The starting design was a 76-residue minibinder that lay against a glycosyltransferase family 9 protein from the Bacteroidota/Chlorobiota group, pairing one of its strands with a strand of the target. Every structure and every effect on binding described here came from computational prediction, and none was measured.

Target sequence: MFEGTRHSLGTTLARWHFRKSRDEVISFTTAVSSAQKVLLVMPLHVDDLLPTLQVVQMLKAQFREENLSIVIGDHGLEIVRLLPRSHFLHLLNPQVSRFYLPRADFIKTLAQKRYDLAIDLNLDLVLPSGYICKASGARVRIGFVHRKADIFYNFQIKPDSTLGRKLIYDRLAQCLQKF

Starting binder sequence: MSELITAPVNTPEARKLMKELREAEEKYGPDSPEAEKAYEKLMEYLFGDEAKELDLVIFAYNNPNEDLVVFLKKES

The two are predicted to dock like this:
Amino acid sequence: MFEGTRHSLGTTLARWHFRKSRDEVISFTTAVSSAQKVLLVMPLHVDDLLPTLQVVQMLKAQFREENLSIVIGDHGLEIVRLLPRSHFLHLLNPQVSRFYLPRADFIKTLAQKRYDLAIDLNLDLVLPSGYICKASGARVRIGFVHRKADIFYNFQIKPDSTLGRKLIYDRLAQCLQKF
Amino acid sequence: MSELITAPVNTPEARKLMKELREAEEKYGPDSPEAEKAYEKLMEYLFGDEAKELDLVIFAYNNPNEDLVVFLKKES
Repeated sequence: MFEGTRHSLGTTLARWHFRKSRDEVISFTTAVSSAQKVLLVMPLHVDDLLPTLQVVQMLKAQFREENLSIVIGDHGLEIVRLLPRSHFLHLLNPQVSRFYLPRADFIKTLAQKRYDLAIDLNLDLVLPSGYICKASGARVRIGFVHRKADIFYNFQIKPDSTLGRKLIYDRLAQCLQKF
Repeated sequence: MSELITAPVNTPEARKLMKELREAEEKYGPDSPEAEKAYEKLMEYLFGDEAKELDLVIFAYNNPNEDLVVFLKKES
């Protein structure tokens, strides 16, 4: 019953870890079209996986397999079957600490590539996902608006509260095609 | 038939509200009631009445010269 306390401590640790990190002044108008290596973080909640399919397939059509790394959690087996010829980075539950931060072995794997765009498809603020986006070194990090999301994302999306999950992701796909 | 609407929101008011948020976070802590109130003021400015007509609103705020890209009208 103290998940909120561990989450708050995890958030504080993340803020401390990135306390000296400062974003460059950049233009966001070509954030997607000019990207070369993209990190995509799939939702950890299983019910959100299939709704993302259209935006994931749009990104796969735009970026070669070796240039699109897809982070997927323990519940992603079925979506893996729908996305052949994809480069997956598996974030397994033991690789996430009690404070909801990724462990060093996952971060070491992540550091093998230089990402210039990270996209987090989690609709809620999910600490390991946000941390991964920031730790990737991507200059543009896309996520949804939440209090404290600015620790991780410099490109934030606020969907209309009446939209369902699939429509949010479909609109996001339309949006990303224009950047 | 959604249309992307882009607008820089590096207005004097947006810069003022962002500065107030950062100052409140520094002085009272990022989890303080003061920082929360400053955040709510900024969000109300950015996502006010015009944002209610949009499916998605986007902002980018690590660029002091270009802070917000507003996106997509509601579909009927």

Binder Asp55, Val57 and Phe59, in the second strand, made backbone hydrogen bonds with target Asp160, Lys158 and Gln156, respectively. Between them, binder Leu56, Ile58 and Ala60 faced a largely hydrophobic surface that included target Ile157, Phe155 and Phe28. Salt bridges flanked this core: binder Glu25 and Glu36 with target Arg147, binder Asp31 with target Lys148, and binder Asp55 and Glu75 with target Arg171. Each variant was compared with the working design, the best one up to that point.

## Variant 1: position 39

The replacement was p.Tyr39Asp, and the predicted outcome was essentially no change in affinity. In the binder's second helix, Tyr39 had rested against target Arg147, whereas aspartate formed a salt bridge with target Lys158. Binder Glu26 also engaged target Arg147 and Lys148, taking over from binder Pro30 and Asp31. These gains and losses may have cancelled, and the starting design stayed.

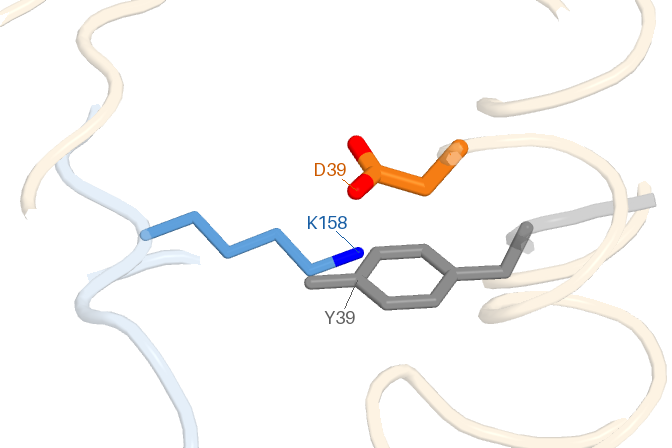
Close-up of p.Tyr39Asp beside target Lys158, with the old binder laid onto the new pose, the old side chain gray, the new one orange and the target blue. Here and below, any dashes link polar atoms that lie close in one sampled model; a bond that most other predictions lack is treated as absent in the text.

## Variant 2: position 60

Given p.Ala60Phe, the model expected binding to be about the same. Ala60, at the end of the binder's pairing strand, had touched only target Phe28, and the larger ring reached target Phe155 as well. An aromatic side chain seemed chemically suited to these neighbours, but the added contact brought no clear benefit. Alanine was retained.

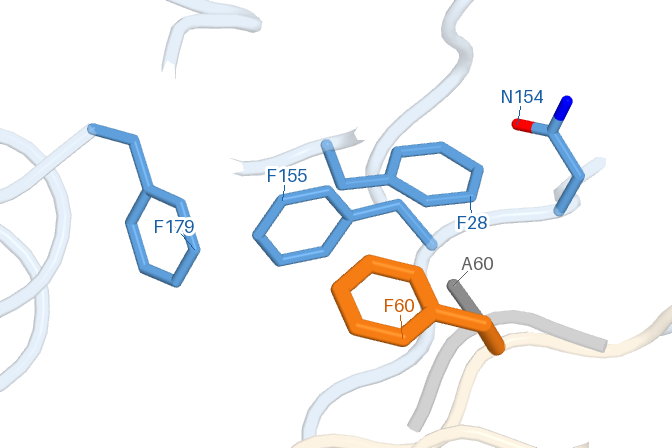
Close-up of p.Ala60Phe with target Phe28, Asn154, Phe155 and Phe179.

## Variant 3: position 74

With p.Lys74Arg included, the binder was predicted to track the working design closely. Lys74, in the binder's C-terminal tail, had formed a salt bridge with target Asp160. Arginine kept the positive charge but found no lasting partner, which suggested that this peripheral bridge contributed little. The replacement was set aside.

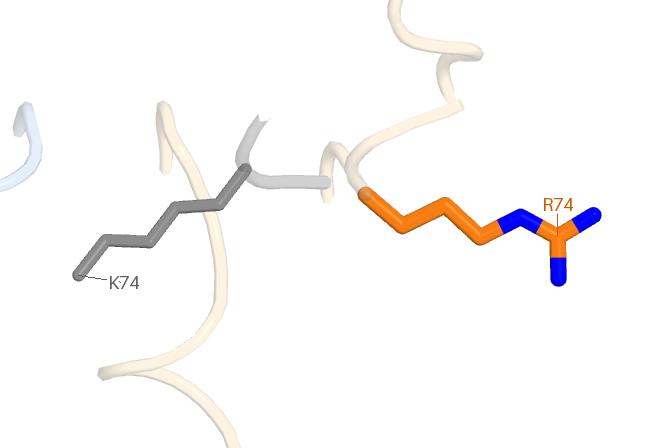
Close-up of p.Lys74Arg, with the old binder laid onto the new pose and no target residue near enough to draw.

## Variant 4: position 60

A pass on p.Ala60Leu suggested that it helped predicted binding. Leucine extended alanine's contact with target Phe28 to include Phe155. Binder Glu26 also gained a backbone hydrogen bond to target Arg147 and a salt bridge with Lys148, as binder Pro30 and Asp31 let go of those residues.

Phenylalanine had reached the same two rings, and the same loop exchange had appeared in variant 1, both without benefit. Neither feature alone therefore explained the gain, although branched leucine may have fitted better than a flat ring. This became the working design.

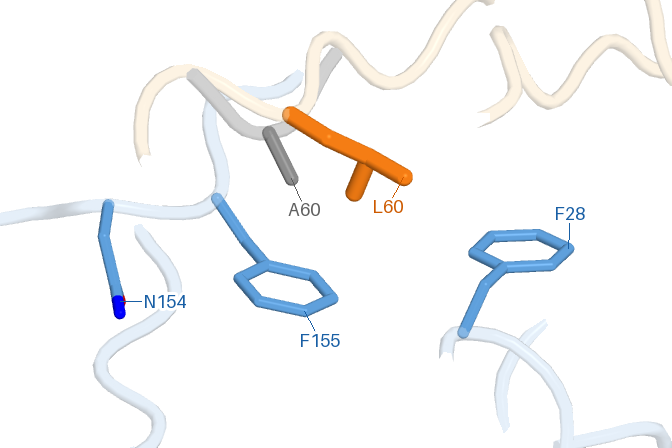
Close-up of p.Ala60Leu with target Phe28, Asn154 and Phe155.

## Variant 5: position 4

With p.Leu4Lys in place, the binder appeared in the model to underperform the working design. Leu4, in the binder's first strand, had lain against target Lys178 and Phe179. Lysine held neither contact, and the pose shifted, with binder Pro30 and Asp31 again replacing Glu26 at target Arg147 and Lys148. Putting a positive charge beside a target lysine, while giving up hydrophobic packing, was the likely problem. Leucine stayed.

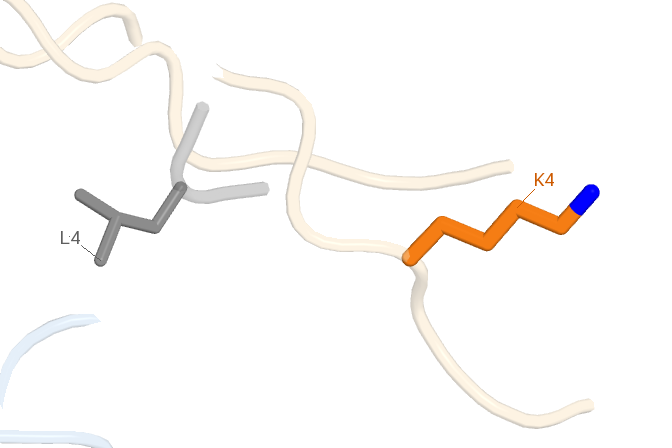
Close-up of p.Leu4Lys, with the old binder laid onto the new pose and no target residue within drawing range.

## Variant 6: position 26

Per the model, p.Glu26Leu probably did not alter affinity. Glu26, in the binder's first helix, had bridged to target Lys148 but also sat near the like-charged target Asp150. Leucine gave up both the attraction and the repulsion, kept the backbone hydrogen bond to target Arg147 and leaned against that residue. The trade was apparently even, and glutamate remained.

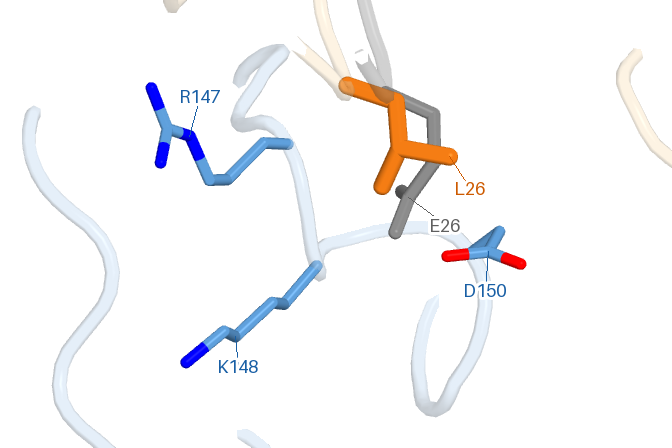
Close-up of p.Glu26Leu with target Arg147, Lys148 and Asp150.

## Variant 7: position 30

For p.Pro30Arg, the predicted outcome was a loss of affinity. Pro30, in the loop between the binder's helices, had nestled against target Val145 and His146. Arginine kept both contacts and added hydrogen bonds to the His146 backbone and to target Gln156, but binder Glu26 lost its hold on target Arg147 and Lys148. Proline restricts backbone motion, so its removal may have unsettled the region. The variant was dropped.

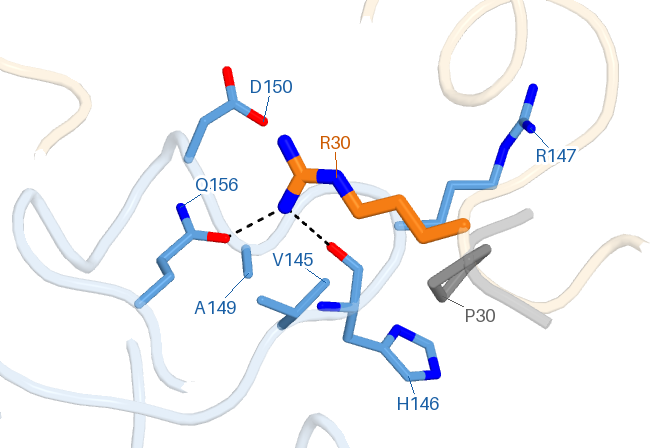
Close-up of p.Pro30Arg with target Val145, His146, Arg147, Ala149, Asp150 and Gln156.

## Variant 8: position 30

Given p.Pro30Asp, the model expected diminished binding. Aspartate left target Val145 and His146 for a salt bridge with target Arg15 and a backbone hydrogen bond to Arg147. Binder Glu25 gained salt bridges too, yet Glu26 again lost its contacts. Opposite charges had now fared alike despite new polar bonds, supporting the inference that proline's shape mattered. Pro30 was kept.

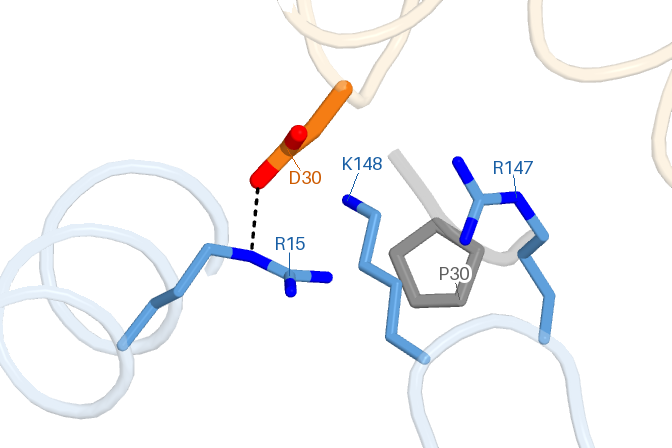
Close-up of p.Pro30Asp with target Arg15, Arg147 and Lys148, the old binder laid onto the new pose.

## Variant 9: position 27

With p.Lys27Arg included, the binder was expected to stay level with the working design. Lys27, in the binder's first helix, had only grazed target Arg147, and arginine did the same. Exchanging one long positive side chain for another at the interface's edge gave the target little to distinguish. The working design was unchanged.

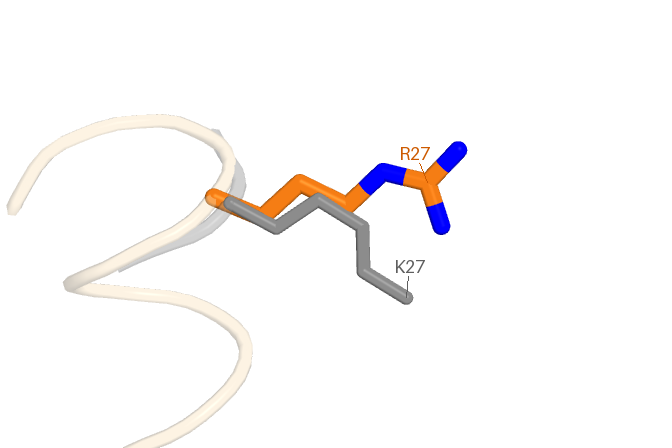
Close-up of p.Lys27Arg, with no target residue close enough to show.

## Variant 10: position 39

A look at p.Tyr39Trp suggested that it hurt predicted binding. Binder Tyr39 by then rested on target Lys158, and tryptophan did likewise. Binder Val70 gained contact with target Phe179, while binder Pro30 lost target Val145. These changes did not clearly explain the result, though the earlier tolerance of small aspartate hinted that extra bulk was unwelcome. Tyrosine stayed.

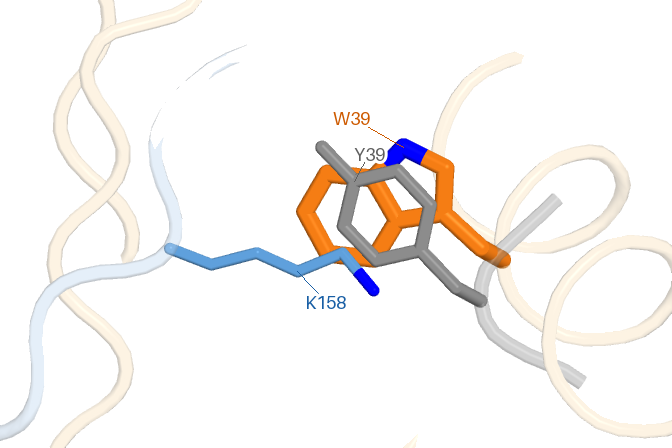
Close-up of p.Tyr39Trp with target Lys158.

## Variant 11: position 58

With p.Ile58Val in place, the binder appeared in the model to outbind the working design. Ile58, in the middle of the pairing strand, had touched target Phe155, Cys175 and Phe179. Valine, one carbon smaller, kept only Phe155, and binder Pro30 lost target Val145. The contacts offered no direct explanation, but valine is well suited to strands and may have let the paired backbones settle with less crowding. The replacement joined p.Ala60Leu in the working design.

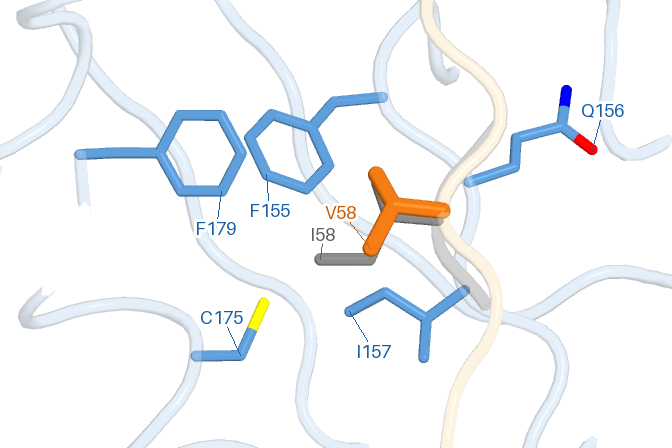
Close-up of p.Ile58Val with target Phe155, Gln156, Ile157, Cys175 and Phe179.

## Variant 12: position 2

Per the model, p.Ser2Asn probably left affinity where it was. Ser2, near the binder's N-terminus, had made a hydrogen bond with target Gln174 and a backbone hydrogen bond with target Lys178. Asparagine kept only the latter, while binder Val58 picked up target Ile157. The bond to Gln174 thus seemed dispensable. The variant was not carried forward.

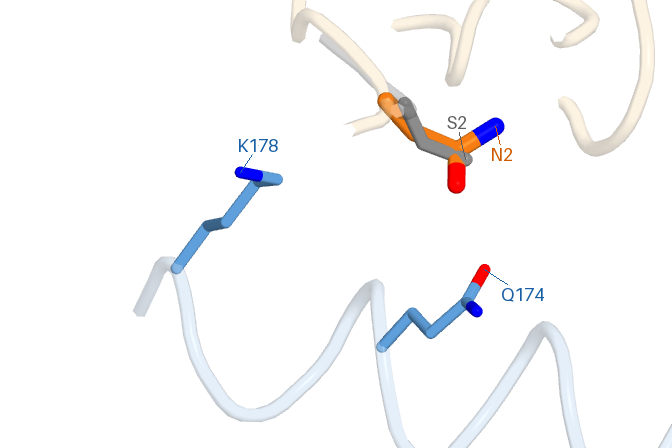
Close-up of p.Ser2Asn with target Gln174 and Lys178.

## Variant 13: position 2

For p.Ser2His, the prediction was weaker binding. Histidine hydrogen-bonded to target Gln174 and Arg171 and lay against the arginine, but it gave up the backbone bond to target Lys178 that serine and asparagine had shared. Elsewhere, binder Arg22 lost its salt bridge with target Asp150. Either loss could have outweighed the new contacts, and serine was retained.

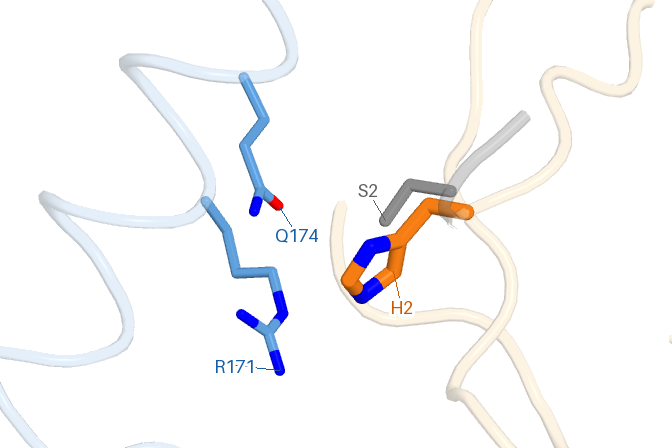
Close-up of p.Ser2His with target Arg171 and Gln174.

## Variant 14: position 60

Given p.Leu60Arg, the model expected binding to decline. Arginine still lay against target Phe28 and Phe155, but it brought a charge onto a hydrophobic patch with no salt bridge to compensate. Several packing contacts elsewhere also lapsed, including binder Leu72 with target Cys175. Three side chains had now reached the same two rings with different results, so fit and polarity probably mattered more than reach. Leucine remained.

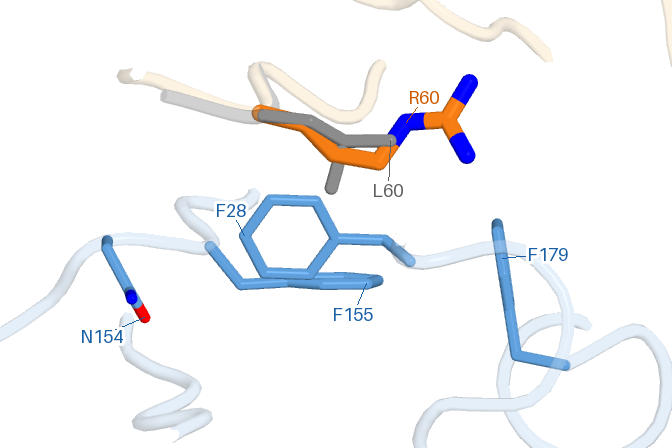
Close-up of p.Leu60Arg with target Phe28, Asn154, Phe155 and Phe179.

## Variant 15: position 75

With p.Glu75His included, the binder was predicted to fall behind the working design. Glu75, in the binder's tail, had been hydrogen-bonded to target Gln174, whereas histidine merely brushed target Arg171. The bridge between binder Arg22 and target Asp150 disappeared as well. An acid plausibly suited the neighbourhood of Arg171 better, though the two losses could not be separated. Glutamate stayed.

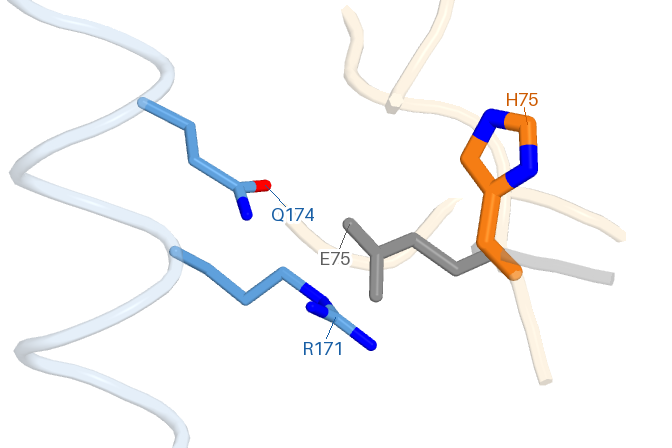
Close-up of p.Glu75His with target Arg171 and Gln174.

## Variant 16: position 22

A check of p.Arg22Asn suggested that it weakened predicted binding. Arg22 had reached from the binder's first helix to form the salt bridge with target Asp150. Short, neutral asparagine made no stable contact, and packing was also lost between binder Glu26 and target Lys148, and between binder Pro30 and target His146. The bridge, also missing in variants 13 and 15, probably helped anchor this helix. Arginine was kept.

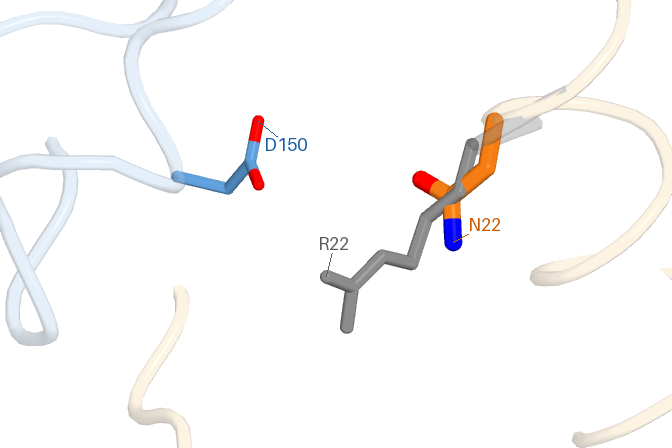
Close-up of p.Arg22Asn with target Asp150.

## Variant 17: position 25

With p.Glu25Val in place, the binder appeared in the model to outperform the working design. Glu25, in the binder's first helix, had by then only skimmed target Val145 and Arg147. Valine settled against target Val145 and His146, and binder Glu26 added a hydrogen bond to the backbone of target Lys148. Binder Asn62 gained contacts with target Val25 and Ile26, while a few packing contacts elsewhere were lost. A compact nonpolar group probably suited this spot better than an underused charge, and the replacement was adopted.

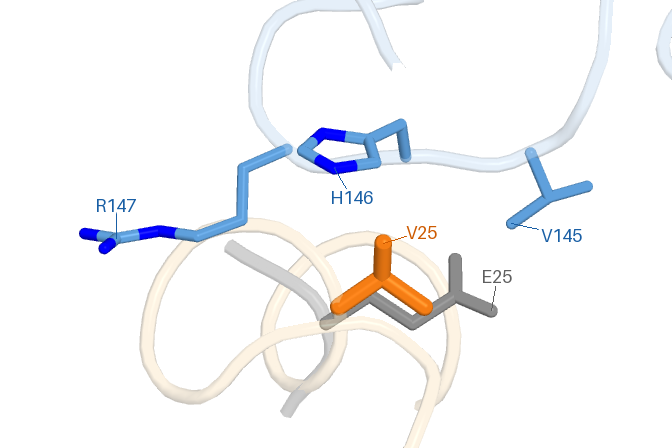
Close-up of p.Glu25Val with target Val145, His146 and Arg147.

## The final design

The best design overall carried p.Glu25Val/p.Ile58Val/p.Ala60Leu. It was predicted to bind far better than the starting design, and its interface was modelled with confidence.

Final binder sequence: MSELITAPVNTPEARKLMKELREAVEKYGPDSPEAEKAYEKLMEYLFGDEAKELDLVVFLYNNPNEDLVVFLKKES

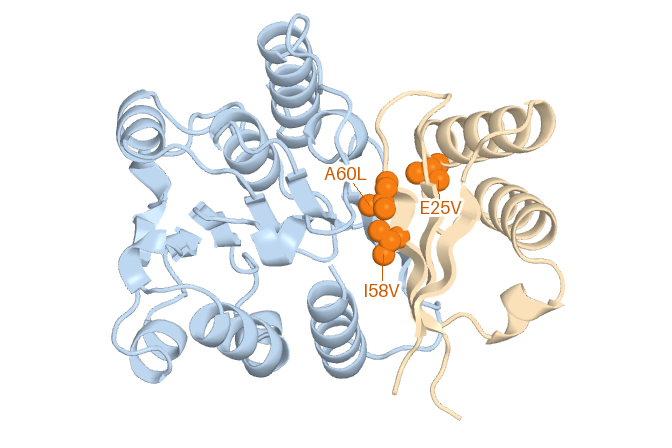
The whole final complex, with the target pale blue, the binder pale orange and the side chains that differ from the start as orange spheres.

The predictions favored a binder built around strand pairing, with binder positions 55, 57, 59 and 61 bonded through their backbones to target Asp160, Lys158, Gln156 and Asn154. Along that strand, they favored moderately sized aliphatic side chains: valine at 58 against target Phe155 and Ile157, and leucine at 60 against target Phe28 and Phe155.

Beside the strand, the target's Val145 and His146 were best served by valine at binder position 25 and proline at 30, and its Asp150 by a long positive side chain at 22. On the other flank, the predictions favored leucine at binder position 4 against target Lys178 and Phe179, a small polar residue at 2 that preserved the backbone bond to Lys178, and glutamate at 75 near target Gln174. Binder positions 26, 27 and 74 tolerated the replacements tried.

The predictions disfavored positive charge at binder positions 4 and 60, either charge in place of Pro30, histidine at 2 or 75, tryptophan at 39 and loss of the Arg22 salt bridge. Extra hydrogen bonds and salt bridges were an unreliable guide, since all three computed gains came from placing a valine or leucine against a nonpolar part of the target.